User: What is the target, and where is the site?

Model: It is the bacterial twitching motility protein PilT, possibly just one domain of it. The site combines helical residues with two loop stretches. Every structure and outcome here is a model prediction, so experiments could show something different.

User: Here is the target sequence: MRLLVDSHVLLWWLEGGPGLSPAAFEAMADGANELFLSAASVWELSIKQSVGKLRVDVDLRAHAGEQGFTELPVTGAHASVVRDLPFHHKDPFDRMLVAQARVEGLTLVTADPALRAYDVAILPATG

The starting binder is this nanobody: QVQLQESGGGLEQAGDSLRLSCAASGLDFGLYFMGWFRQAPGKEREFVAYISGSGGSTYYTNSVKGRFTISRDNAKNTVYLQMNSLKPEDTAVYYCARALFVFDDDSSWEYAYWGQGTQVTVSS

A model of the two together, with the target as the first chain:
Amino acid sequence: MRLLVDSHVLLWWLEGGPGLSPAAFEAMADGANELFLSAASVWELSIKQSVGKLRVDVDLRAHAGEQGFTELPVTGAHASVVRDLPFHHKDPFDRMLVAQARVEGLTLVTADPALRAYDVAILPATG
Amino acid sequence: QVQLQESGGGLEQAGDSLRLSCAASGLDFGLYFMGWFRQAPGKEREFVAYISGSGGSTYYTNSVKGRFTISRDNAKNTVYLQMNSLKPEDTAVYYCARALFVFDDDSSWEYAYWGQGTQVTVSS
């Protein structure tokens, strides 16, 4: 599988995986699977750090790279797809992840049940 | 395997002081935020305080500001909660917790590892 994680799933994984469902943890731990971190998620986390809403003492991007994540850039093709997404979810970062998963054929790993309404492959991060 | 063990709870009178300790196992203790939470009988667990891995940043819920002090000793893998001017409303089970990151909204979902808790009882 080619797995695209959202920002919360990334943070849970980097902390050692507690809180992830057994299925999500096993899929992310399986060396046959590829792990992707979107630049959209890096941007989201950077904004939260800059406004004081997220505190973390490690370089999250570097730490994700050490854990085998491939960084996925945001392209104009990805951004264009967001225009045509139904309004099941309003968070612009999550909508970008949905667009990227559709364009790149990725499975989105998320705990947010609202994202299951989209026509993309979803691996639930919880429950 | 990360294990957290609180100690130092007990029965105190209002106005007294008490220091809680939390011993952590595992590697890289200084990378992690440590938090204290409490749960009174019949109530939800509530945030008390957190401290950054280096100790440079702390945050407190309003009801304990000025009375409680969180600190850490990274050489001993230990976090402390100094509780001064205790009130009956501080009666609760106190939990130590560990997180790689924290949000400013005092939520608990960021904390992946939790201790067993220590009882603090404050009589009037």

Numbering is sequential along each chain, with no antibody scheme. Suppose the binder carries Leu31 to Arg in CDR1. Would it bind more poorly?

Model: No, it is predicted to bind about as well. Neither the start nor this candidate has a reliable placement on the target, so there are no contacts to compare. The start remains the best design so far.

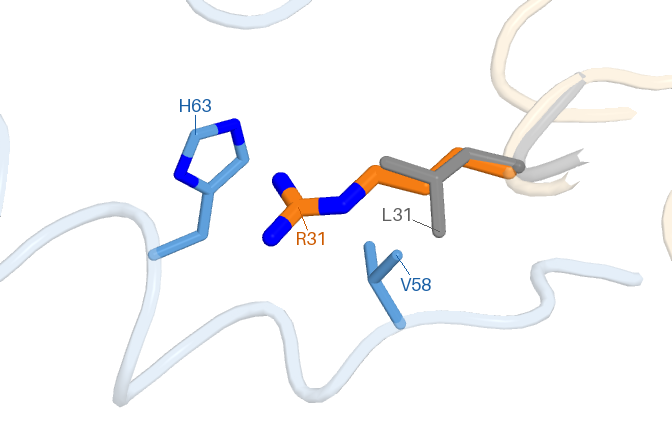
Leu31 to Arg with target Val58 and His63; in close-ups the old side chain is gray, the new one orange and the target's residues blue. Only one of the repeated predictions is pictured each time, with dashes for its possible hydrogen bonds; the text counts only contacts that most of the models share.

User: How would Trp109 to Tyr and Tyr113 to Lys, both in CDR3, change engagement with the target?

Model: They weaken predicted engagement and are dropped. The binding position is uncertain before and after, so contacts offer no explanation.

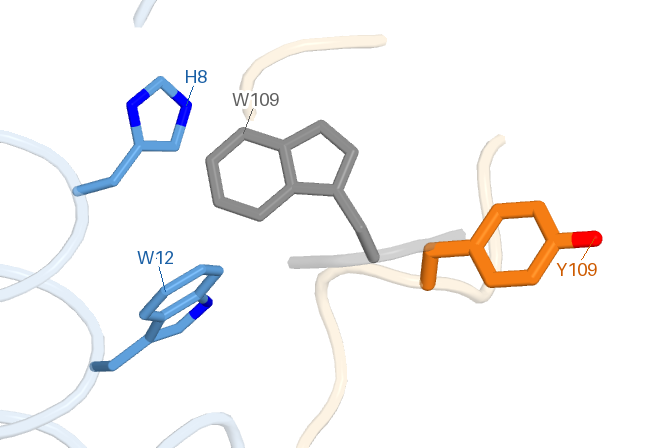
Trp109 to Tyr with target His8 and Trp12.

User: How does Gly53 to Lys in CDR2 fare against the best design so far?

Model: It fares worse in the predictions, so glycine stays. A long, charged side chain may crowd this loop or restrict its backbone, but without a dependable pose that is only a guess.

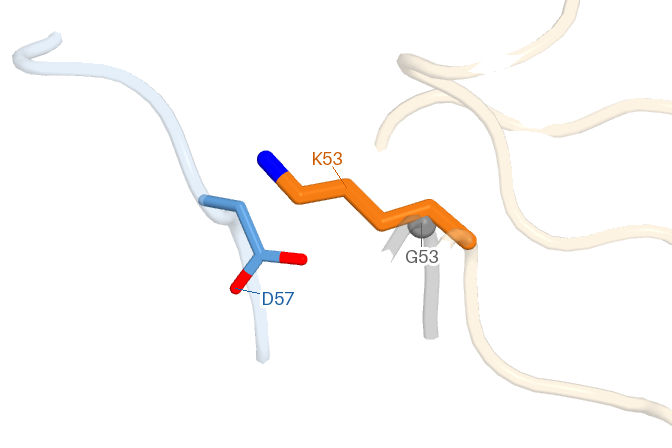
Gly53 to Lys with target Asp57.

User: Rate Trp109 to Gln with Tyr113 to Arg.

Model: Most likely neutral for predicted binding. Two CDR3 aromatics become polar residues, and the binder still has no settled position. Neither substitution is kept.

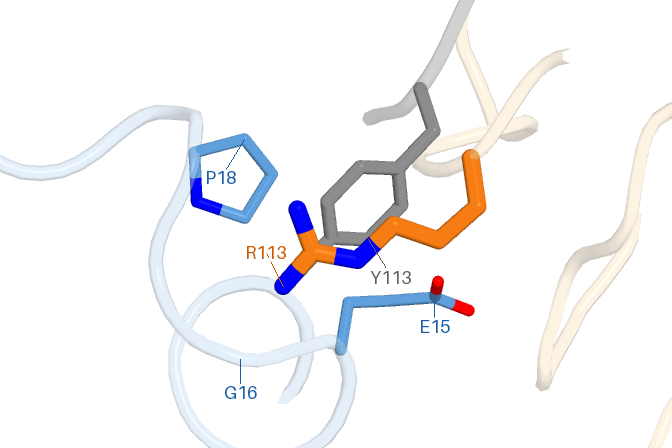
Tyr113 to Arg with target Glu15, Gly16 and Pro18.

User: Sort Tyr111 to Phe in CDR3: stronger binder, weaker binder or no change?

Model: Stronger, as predicted, and it becomes the best design so far. The binder now has a credible pose, yet Phe111 makes no consistent contact with the target. Removing the hydroxyl may influence how CDR3 sits, but contacts do not explain the gain.

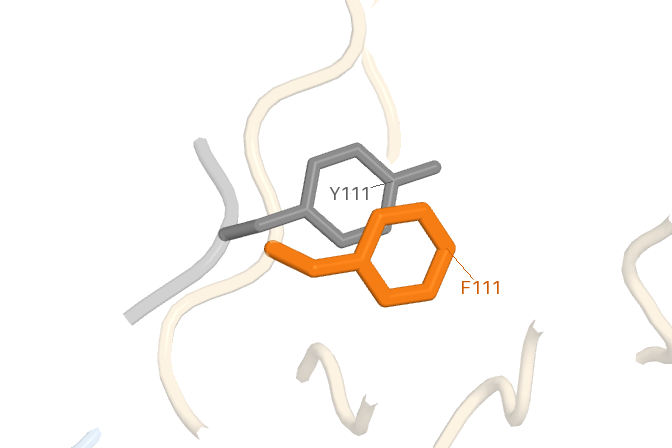
Tyr111 to Phe, with no target residue close enough to be drawn.

User: Would Tyr32 to His in CDR1 with Gly53 to Leu count as affinity maturation?

Model: No, predicted affinity erodes sharply, and the pair is dropped. Binder Tyr32 has no lasting target contact, while the Gly53 backbone hydrogen-bonds to target Asp57. The candidate loses its defined pose. Leucine may crowd that close approach, though histidine could also be responsible.

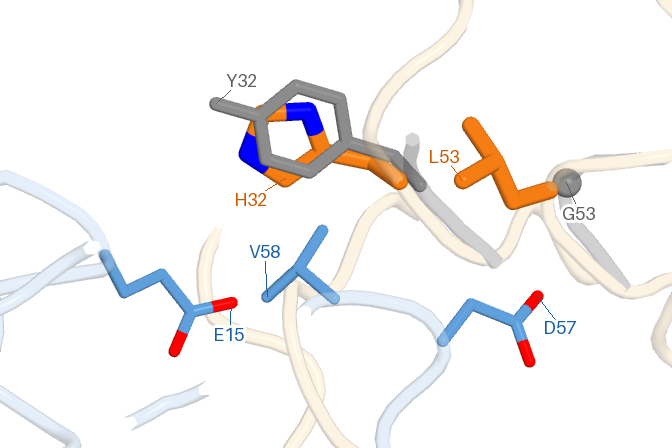
Gly53 to Leu and Tyr32 to His with target Glu15, Asp57 and Val58.

User: Suppose Val102 to Glu were present in CDR3. Would the binder be poorer?

Model: Yes, far poorer in the model, so valine stays. Binder Val102 shares a backbone-to-backbone hydrogen bond with target Arg55, and with glutamate no reliable pose remains. An acid beside arginine looks attractive, but valine's preference for an extended backbone may matter more here.

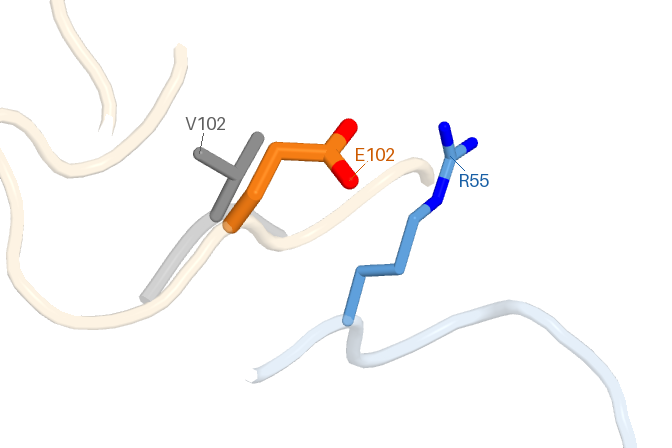
Val102 to Glu with target Arg55.

User: How would Tyr50 to Leu in CDR2 and Phe103 to Trp in CDR3 change engagement?

Model: They leave predicted engagement about unchanged and are not kept. Leucine cannot make binder Tyr50's hydrogen bond to target Arg55, although binder Tyr59 and Asp104 now rest against that arginine. Trp103 keeps phenylalanine's contacts with target His8, Leu11 and Leu54 and adds Lys48. Gains and losses may cancel.

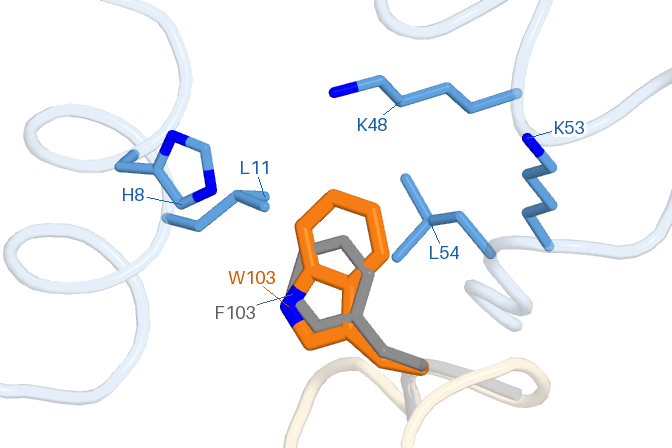
Phe103 to Trp with target His8, Leu11, Lys48, Lys53 and Leu54.

User: Briefly, how does Ser54 to Arg in CDR2 fare?

Model: About equally in the predictions, so serine stays. Both residues merely graze target Asp57, and arginine forms no salt bridge with it. Binder Asp105 gains contact with target Lys53, to no evident benefit.

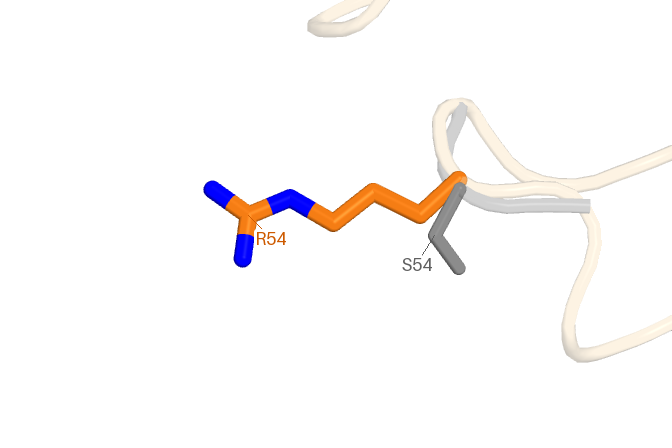
Ser54 to Arg, with no target residue close enough to be drawn.

User: Rate Gly53 to Arg.

Model: Most likely very harmful to predicted binding, and it is dropped. Glycine's backbone hydrogen-bonds to target Asp57, whereas the arginine candidate cannot be placed reliably. Together with the lysine and leucine results, this suggests the position needs glycine's smallness or flexibility, even beside an acid.

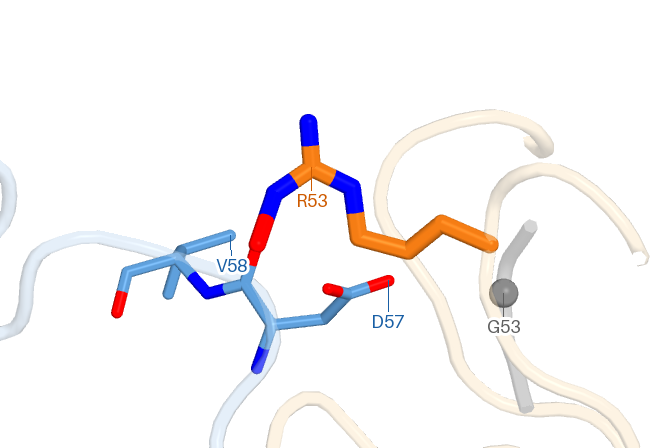
Gly53 to Arg with target Asp57 and Val58.

User: Is Leu31 to Ala with Ala99 to Ser in CDR3 stronger, weaker or no different?

Model: Much weaker, by prediction, so neither is kept. Binder Leu31 lies against target Val58, and Ala99 brushes target Glu15. The candidate has no dependable pose. Shortening leucine may remove useful hydrophobic contact, but serine's effect cannot be separated out.

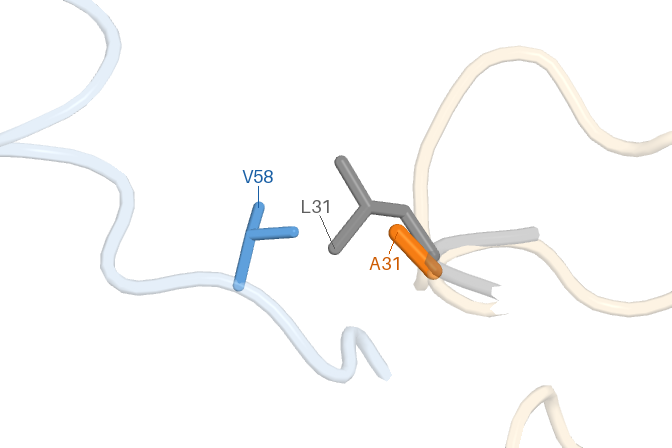
Leu31 to Ala with target Val58, the variant laid onto the earlier design's pose.

User: Would Leu31 to Phe with Glu110 to Ile in CDR3 mature affinity?

Model: No, computed affinity falls steeply, and both are dropped. Binder Leu31 touches target Val58 while Glu110 has no regular partner, and the pair leaves the pose unresolved. The ring may fit poorly, or isoleucine may disturb CDR3. Arginine at 31 is tolerated in the starting design, but that has no clear pose to lose.

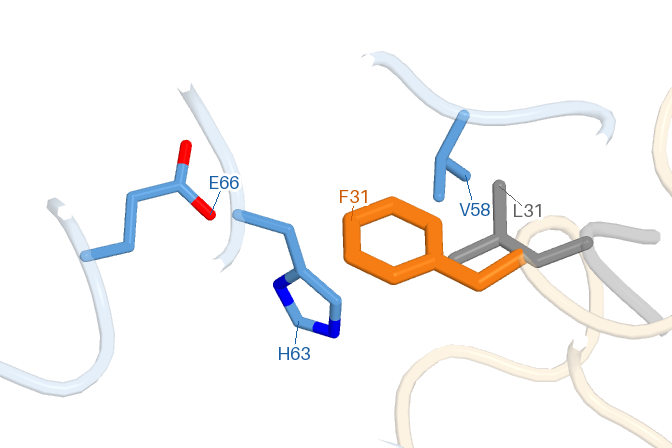
Leu31 to Phe with target Val58, His63 and Glu66.

User: Suppose CDR3 carries Phe101 to Tyr. Would it be a poorer binder?

Model: No, a better one in the model, and it becomes the best design so far. Both rings sit against target Leu11, Leu54 and Val56, a hydrophobic patch suited to an aromatic. Tyrosine loses the contact with target Glu15 and shows no new hydrogen bond, so the contacts leave the gain unexplained.

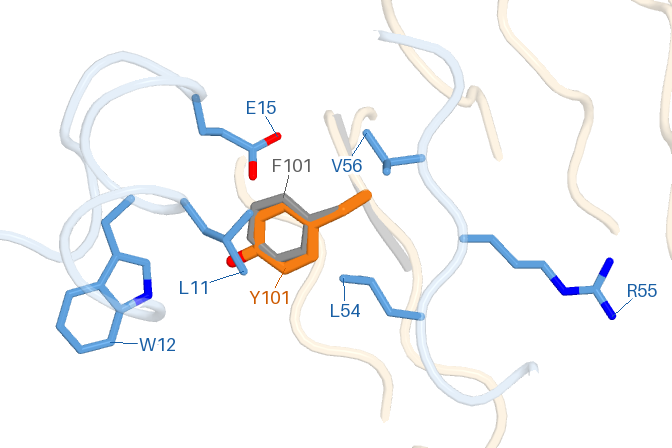
Phe101 to Tyr with target Leu11, Trp12, Glu15, Leu54, Arg55 and Val56.

User: How would Asp106 to Leu and Tyr113 to Arg, both in CDR3, change engagement?

Model: They strengthen predicted engagement, and both join the best design so far. Position 106 has no persistent target contact either way. At 113, tyrosine's packing against target Pro18 gives way to an arginine hydrogen bond with the backbone of target Gly16. Binder Phe111 gains contact with target Gly19, while binder Leu100 and Ala112 stop packing against Glu15.

Arginine is a good donor for backbone carbonyls, so the new bond plausibly helps. Still, neither substitution is tested alone, and Arg113 brings no gain in the earlier pairing with Gln109.

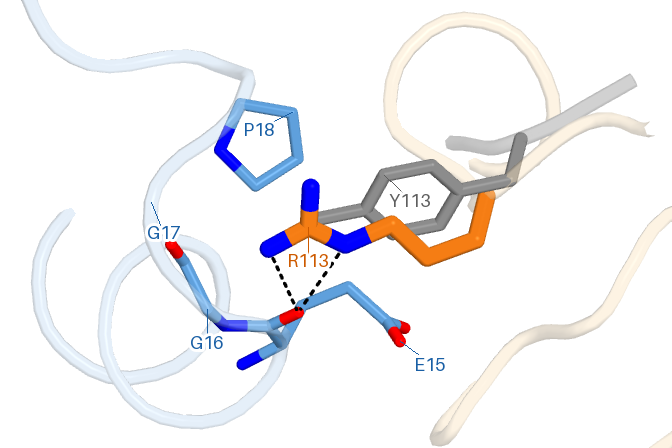
Tyr113 to Arg with target Glu15, Gly16, Gly17 and Pro18.

User: How does Phe103 to Leu compare with the best design so far?

Model: It is predicted to fare far worse, so phenylalanine stays. The ring reaches target His8, Leu11 and Leu54, whereas leucine reaches only Leu54. Binder Phe111 also loses target Gly19, while Ala112 gains Pro18. With tryptophan tolerated alongside Leu50, this spot seems to need a broad aromatic surface.

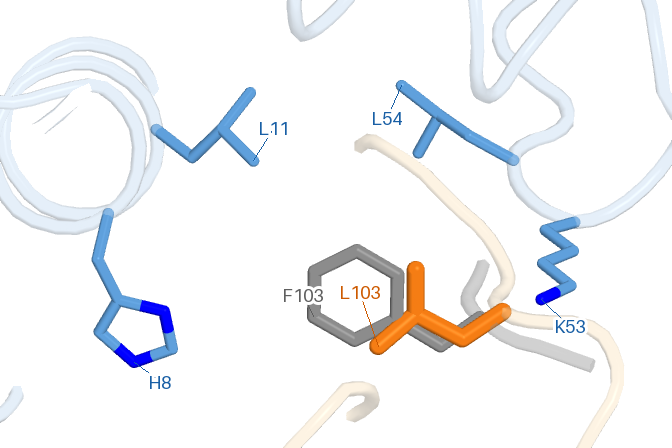
Phe103 to Leu with target His8, Leu11, Lys53 and Leu54.

User: Rate Arg98 to His with Leu100 to Trp in CDR3.

Model: Most likely very damaging to predicted binding, and both are dropped. Binder Arg98 forms a salt bridge with target Glu15. Leu100 nestles against target Leu14 and Val58, and a backbone hydrogen bond links it to Glu15. The candidate loses any clear placement. Short, mostly neutral histidine may break the bridge, tryptophan may be too bulky, or both.

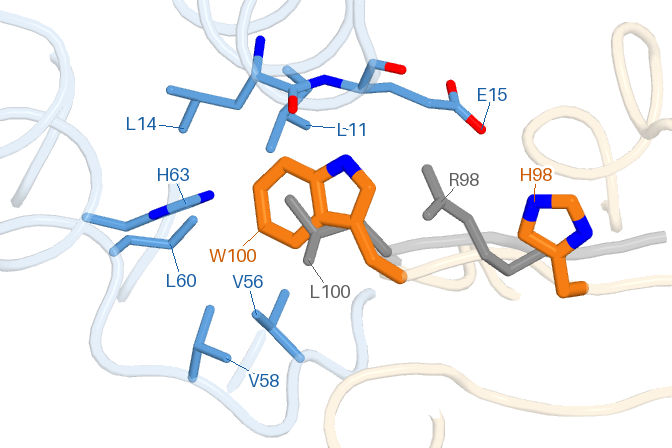
Leu100 to Trp and Arg98 to His with target Leu14, Glu15, Val56 and Val58.

User: Sort Tyr101 to Gln with Phe103 to Ala: stronger, weaker or no change?

Model: Far weaker in the predictions, so both rings stay. Together they cover target His8, Leu11, Leu54 and Val56, and without them no trustworthy pose remains. Polar glutamine and tiny alanine probably cannot cover this largely hydrophobic surface, though their separate shares are unknown.

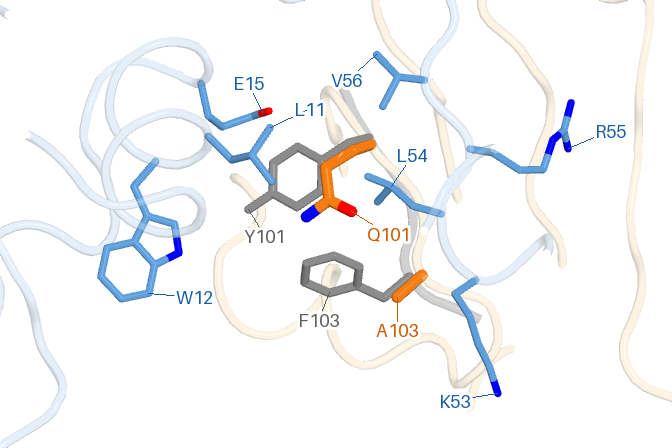
Tyr101 to Gln and Phe103 to Ala with target Leu11, Leu54 and Val56.

User: Which design is best overall?

Model: The one carrying Phe101 to Tyr, Asp106 to Leu, Tyr111 to Phe and Tyr113 to Arg. It is predicted to bind far better than the start, with moderate confidence in its interface.

Its sequence is: QVQLQESGGGLEQAGDSLRLSCAASGLDFGLYFMGWFRQAPGKEREFVAYISGSGGSTYYTNSVKGRFTISRDNAKNTVYLQMNSLKPEDTAVYYCARALYVFDDLSSWEFARWGQGTQVTVSS

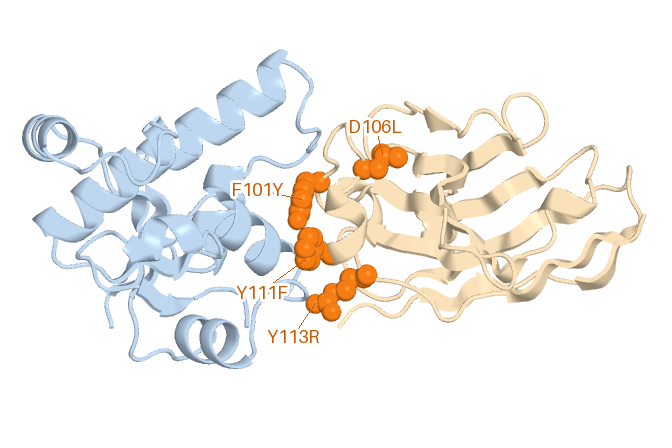
The whole final complex, with the target pale blue, the binder pale orange and side chains that differ from the start as orange spheres.

User: What does this target want from a binder?

Model: The predictions favor an interface carried mainly by CDR3. Binder Tyr101 and Phe103 supply aromatic rings for target His8, Leu11, Leu54 and Val56, and Leu100 supplies a medium hydrophobic side chain for Leu14 and Val58. Binder Val102 and Asp104 pair their backbones with target Arg55 and Lys53. Binder Arg98 offers a positive charge to target Glu15, Arg113 hydrogen-bonds to the Gly16 backbone, and Phe111 rests against Trp12 and Gly19.

Outside CDR3, binder Leu31 meets target Val58, Phe33 lies against Arg55 and Val56, and Tyr50 hydrogen-bonds to Arg55.

The predictions argue against shrinking the ring at binder position 103, putting glutamate at 102 or giving Gly53 a large side chain. Paired substitutions suggest caution at 31, 98 and 100 too. Simply placing an opposite charge near target Arg55 or Asp57 brings no predicted gain in these candidates.